The target is Syntaxin-72, from the PACMAD clade, or possibly one domain of it.

Target sequence: MTVIDILTRVDAICQKYDKYDVDKLNGANVAGDDPFARLYASVDADINQCVDKAETAKQEKNRAAVVALNAEIRRTKAKLLEEDLPKLQRLAVKKVAALVPALPPLSYR

Starting minibinder: GSNIMIIIDEDGDTWYIFVAMEFNFPSGSRLPMARPIEADSLEEGLEELDSFFDEAEEVIEEFLQ

Every structure and outcome here reflects how a computer model sees the interface, and none comes from an experiment.

Round one makes two substitutions in the binder, F18N and L46S, and the design ranks far lower. Before, F18 on the second strand rests against target L85 and L88, and L46 on the helix against target M1, T2, V3 and I6. The variant has no reliable pose. Putting polar groups against two greasy patches is a plausible cause, though their effects can't be separated.

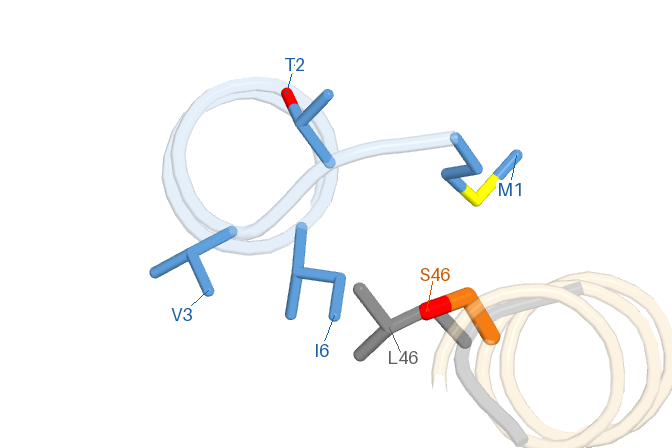
L46S beside target M1, T2, V3 and I6, with the old side chain in gray, the new one in orange and the target's residues in blue. Here and below, any dashes link polar atoms that lie close in one sampled model; the description keeps to bonds found in a majority of the models.

Round two tries S27D, D50N and E62R, and computed binding goes up. On the helix, N50 trades a salt bridge to target R9 for a hydrogen bond and still lies against target M1. Positions 27 and 62 have no consistent partner before or after. The pose shifts, and the contacts don't explain the gain. All three substitutions enter the current lead.

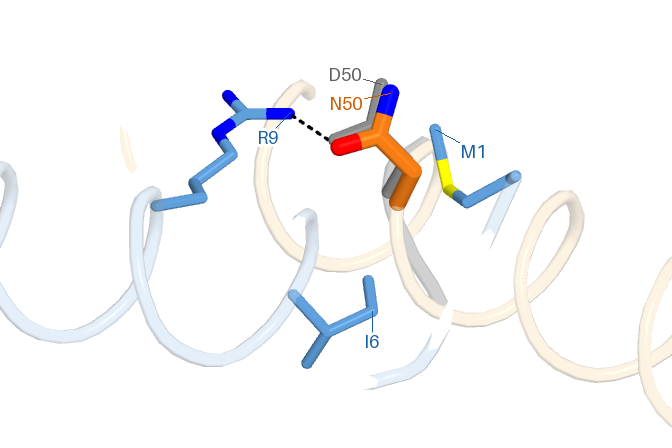
D50N with target M1, I6 and R9.

With L46Y and E47K, round three underperforms in silico. Y46 meets the same target residues as the leucine, and position 47 still only grazes target M1. The binder shifts and its E57 loses a hydrogen bond to target Y17, perhaps because the bulkier ring unsettles the helix.

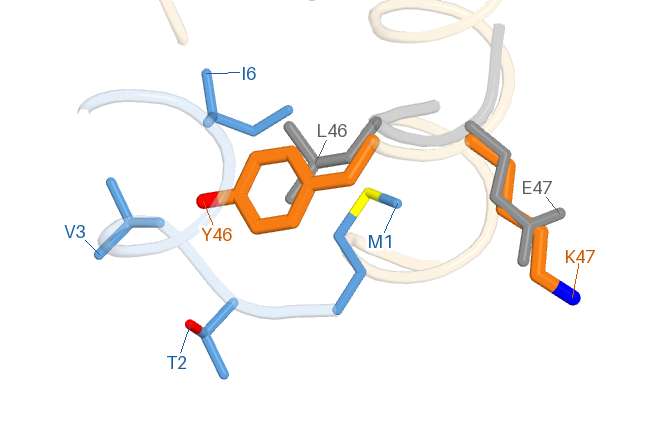
L46Y and E47K near target M1, T2, V3 and I6.

Round four tests F18I alone, and computed binding goes down sharply. The phenylalanine spans target L85, L88 and Q89, whereas isoleucine touches L81 and L85. Binder A34 picks up target L88, but in this setting that seems a poor replacement for the ring's reach.

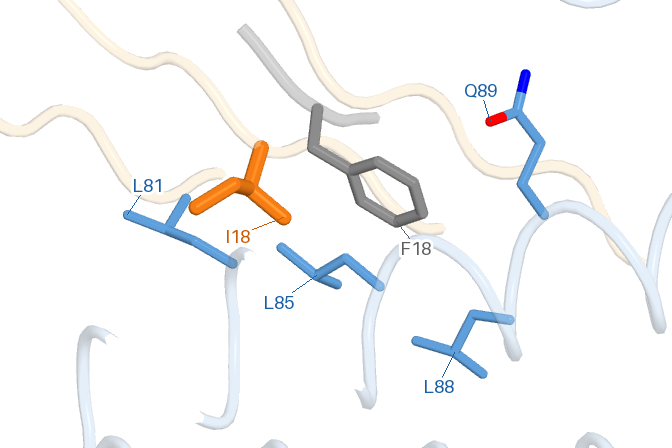
F18I among target L81, L85, L88 and Q89.

S2F and N50H, in round five, rank lower. At the binder's tip, F2 lies against target I13 and C14, where serine made little contact. H50 keeps the bonds to target R9 and adds contact with I6. The pose moves, however, and binder E57 lets go of target Y17, which may outweigh those additions.

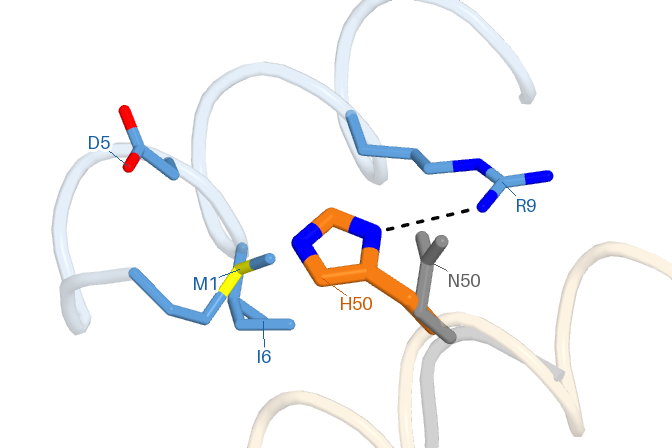
N50H with target M1, D5, I6 and R9.

In round six, F18L underperforms the current lead in silico. Of the ring's three target partners, leucine keeps only L85, losing L88 and Q89. Being hydrophobic is apparently not enough, and how much of the patch gets covered seems to matter too.

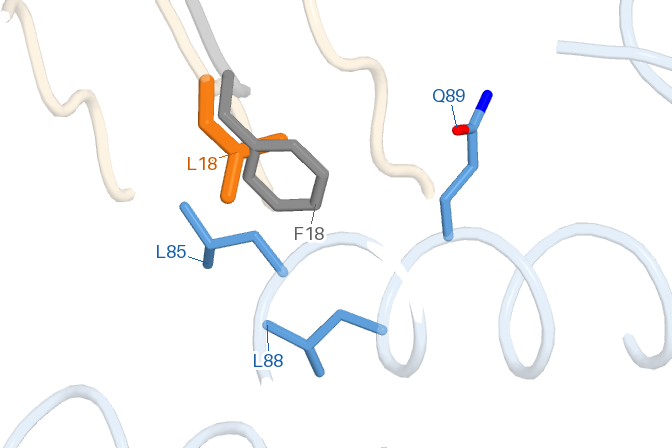
F18L beside target L85, L88 and Q89.

Round seven pairs E47Q with F53S, and computed binding goes down. Position 47 gives up only a faint contact with target M1. F53, though, sits against target R9, V10 and I13, which serine can hardly reach. As the pose shifts, binder L46 and N50 also lose packing. The missing ring is the likelier cause, though it isn't tested alone.

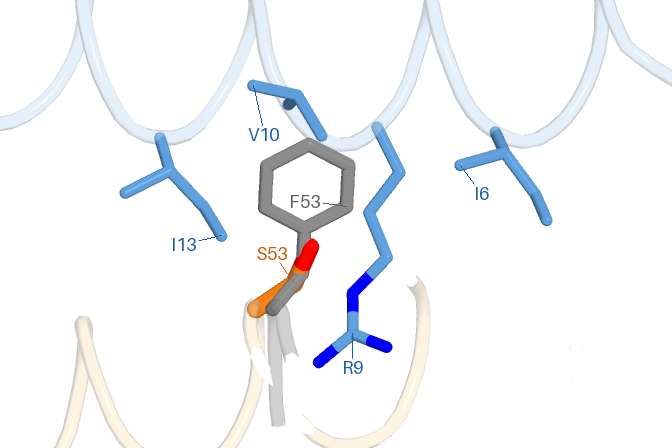
F53S facing target I6, R9, V10 and I13.

M33R, I37D and E57L make up round eight, which ranks far lower. On the third strand, R33 leaves a light contact with target F36 and A92 for one with A97, while position 37 stays off the interface. L57 still touches target I13 and Y17, but cannot form glutamate's salt bridges to R9 and K16 or its hydrogen bond to Y17. Those losses may be costly, though the whole pose also moves.

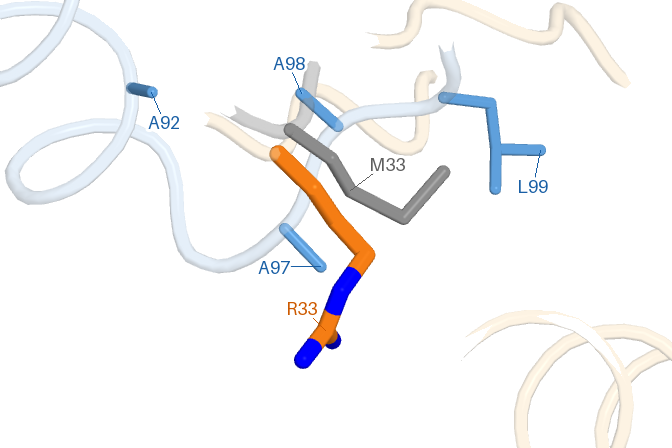
M33R near target A92, A97, A98 and L99.

Round nine brings F18E, R30S and L64F, and it underperforms badly in silico. In the current lead, F18 covers target L85, L88 and Q89, R30 forms a salt bridge with target D34, and L64 rests on target Y17 and Y20. The model cannot place the variant with confidence. A charge against leucines is one suspect among the three changes.

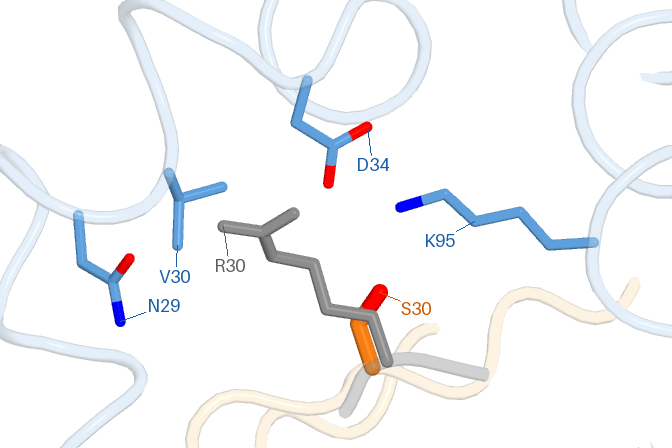
R30S, laid onto the earlier design's pose, with target N29, V30, D34 and K95.

After E38Q in round ten, computed binding is essentially unchanged. Neither side chain holds a lasting contact with the target at this third-strand position, so the charge probably matters little. The current lead stays.

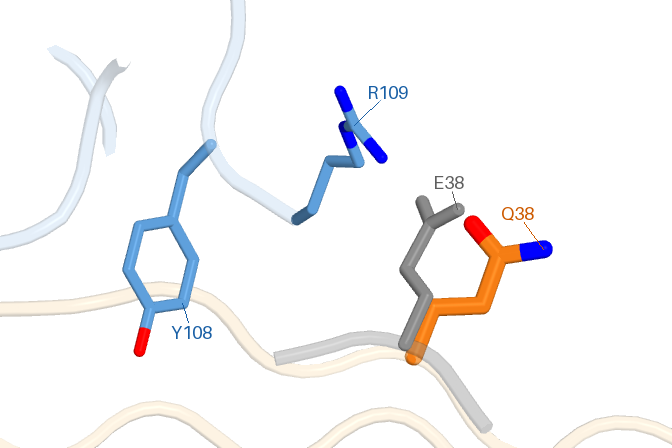
E38Q with target Y108 and R109.

Round eleven, I6L with E22K, ranks about level. Binder position 6 only brushes the target either way. E22 sits near the like charge of target D34, while K22 forms a salt bridge with target D23, keeps F36 and adds Y40. That looks favorable, but the pose shifts and binder F23, N50 and E57 each lose a contact, perhaps cancelling the benefit. Neither substitution is kept.

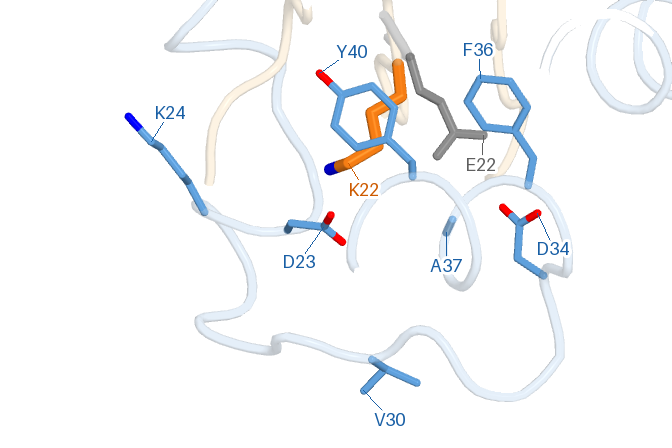
E22K among target D23, K24, V30, D34, F36, A37 and Y40.

For F18N with P26S, in round twelve, computed binding goes down. N18 touches target L85 and hydrogen-bonds to Q89, but loses L88. S26 replaces proline's packing against target Y20 with a bond between backbones. The pose shifts, and the new polar bonds seem not to repay the lost hydrophobic contact.

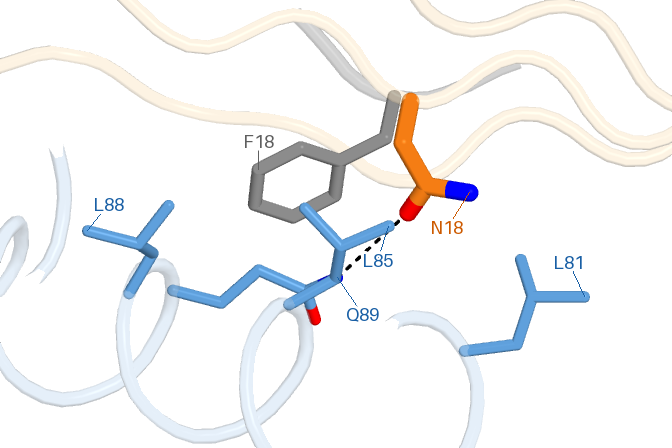
F18N with target L81, L85, L88 and Q89.

Round thirteen makes N3E, which performs about the same in silico. On the first strand, asparagine lies against target K24 and Y40, while glutamate just skims Y40. Backbone hydrogen bonds from binder positions 3 and 4 to target Y40 disappear, so they appear dispensable here. The current lead keeps N3.

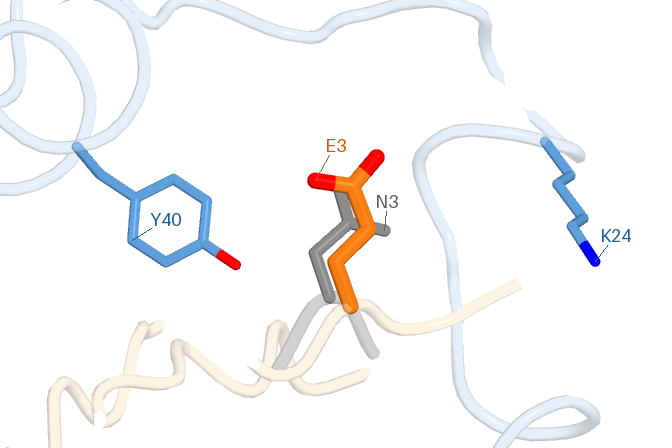
N3E beside target K24 and Y40.

M33F, in round fourteen, outperforms the current lead in silico. Like methionine, the ring only grazes target F36 and A92, now adding V96. The pose shifts, so that binder S2 hydrogen-bonds to target D18, binder E22 meets target A37, and binder F23 trades target Y20 for I13. Since F33 touches so little, the benefit may come from this reseating. It is carried forward.

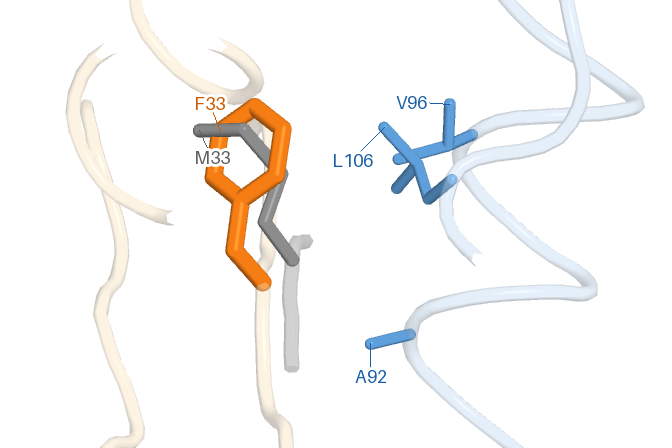
M33F near target A92, V96 and L106.

Round fifteen combines S2W and F18I, and ranks much lower. W2 gives up serine's hydrogen bond to target D18 to lie against I13 and Y17, while binder F23 loses target I13. I18 again touches target L81 and L85 but not L88. F18I alone was already costly, so tryptophan's share is unclear.

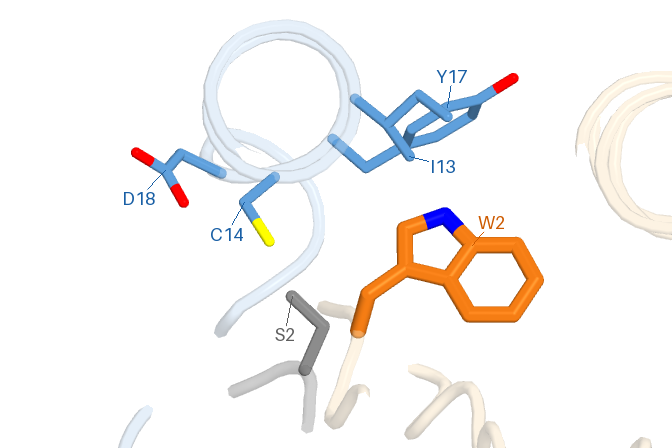
S2W with target I13, C14, Y17 and D18.

With F18L, M21I and R30E in round sixteen, computed binding goes down steeply. L18 trades target L88 for L81, and position 21 remains in slight contact with target F36 and Y40. R30 had engaged target V30, A31 and K95. E30 forms a salt bridge with K95 but sits near the like charge of target D34. Binder S2, I4 and M5 also lose hydrogen bonds, so several losses probably add up.

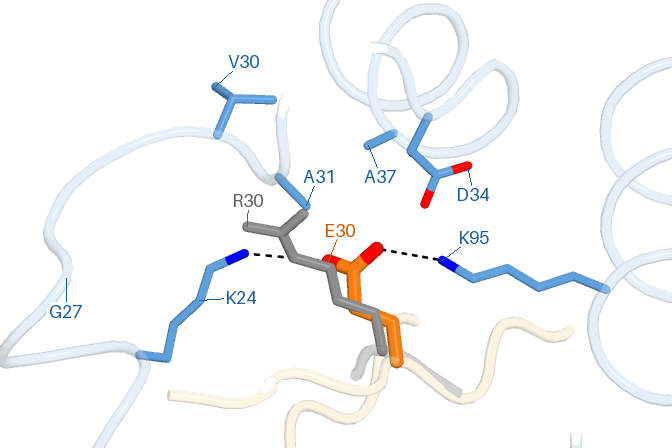
R30E amid target K24, G27, V30, A31, D34, A37 and K95.

Round seventeen tries S29E and E43S, and the design ranks higher. Position 29, previously without a partner, now brushes target L99. On the helix, E43 hardly touched target M1, while the shorter serine hydrogen-bonds to its backbone. That bond may help anchor the helix, though the credit belongs to the pair. Both join the current lead.

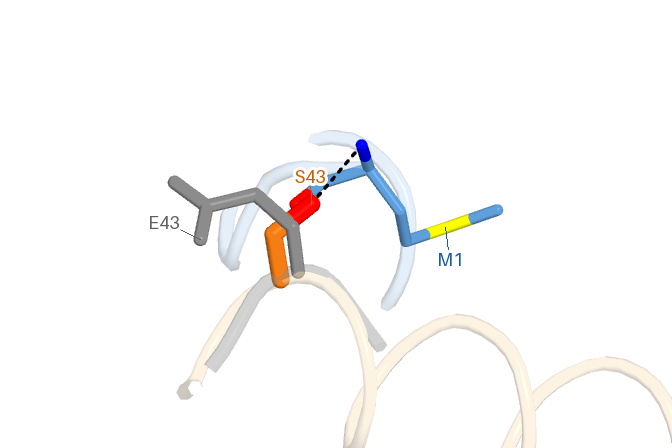
E43S beside target M1.

In round eighteen, F18I comes with A20I, and the pair outperforms the current lead in silico. I18 contacts target L80, L81 and L85, giving up the ring's hold on L88. But where A20 touched only target Y40, I20 reaches F36, Y40 and L88. The two strand neighbors appear to share out the patch, with I20 covering what I18 leaves. A20I is never tested alone, so we can't say whether I18 helps or is merely tolerated. Both are kept.

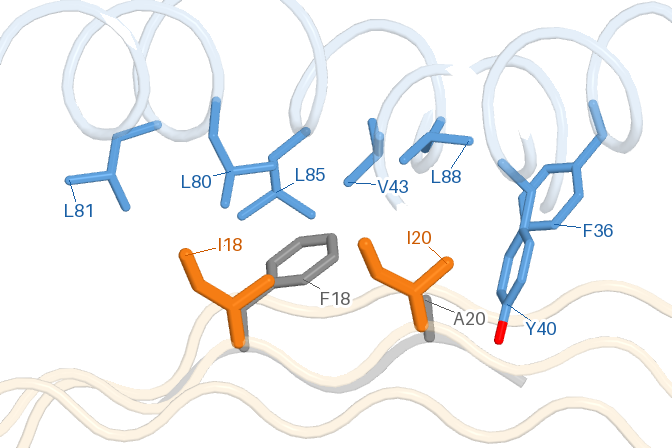
A20I and F18I against target F36, Y40, V43, L80, L81, L85 and L88.

This is the best design overall, carrying F18I, A20I, S27D, S29E, M33F, E43S, D50N and E62R. It ranks far higher than the start, and its interface is predicted with confidence.

Final sequence: GSNIMIIIDEDGDTWYIIVIMEFNFPDGERLPFARPIEADSLSEGLEELNSFFDEAEEVIERFLQ

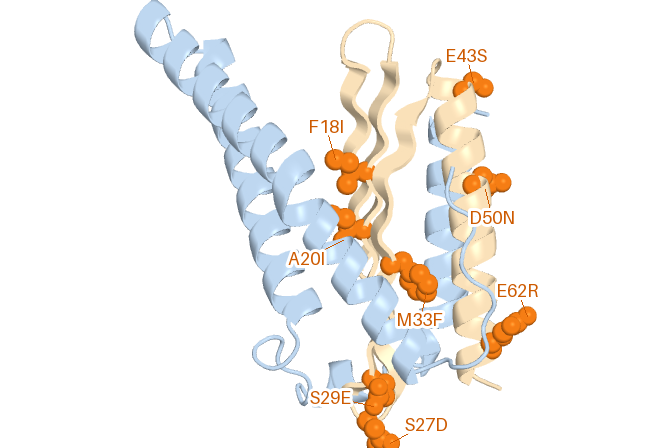
The whole final complex, with the target in pale blue, the binder in pale orange and side chains that differ from the start as orange spheres.

So what does this target want? The predictions favor hydrophobic coverage of target F36, Y40, L81, L85 and L88 by the binder's second strand. Positions 18 and 20 are best chosen together: phenylalanine serves at 18 beside alanine, and isoleucine ranks higher there only when 20 is also isoleucine. On the first strand, binder I4, M5 and I7 supply more hydrophobic contact, and position 33 favors phenylalanine over methionine.

Along the binder's helix, the favored designs keep leucine at 46 against the target's first residues, an aromatic ring at 53 over target V10 and I13, and glutamate at 57 for target R9, K16 and Y17. They also have small polar side chains at 43 and 50, bonding to target M1 and R9. These preferences rest on combined substitutions and are less certain.

The predictions argue against polar or charged residues at binder position 18, and against shrinking it without support from position 20. More tentatively, they disfavor bulky rings at 2 and 46, and losing the arginine at 30 near target D34. A new contact seems to be worth having only if the rest of the interface stays well seated.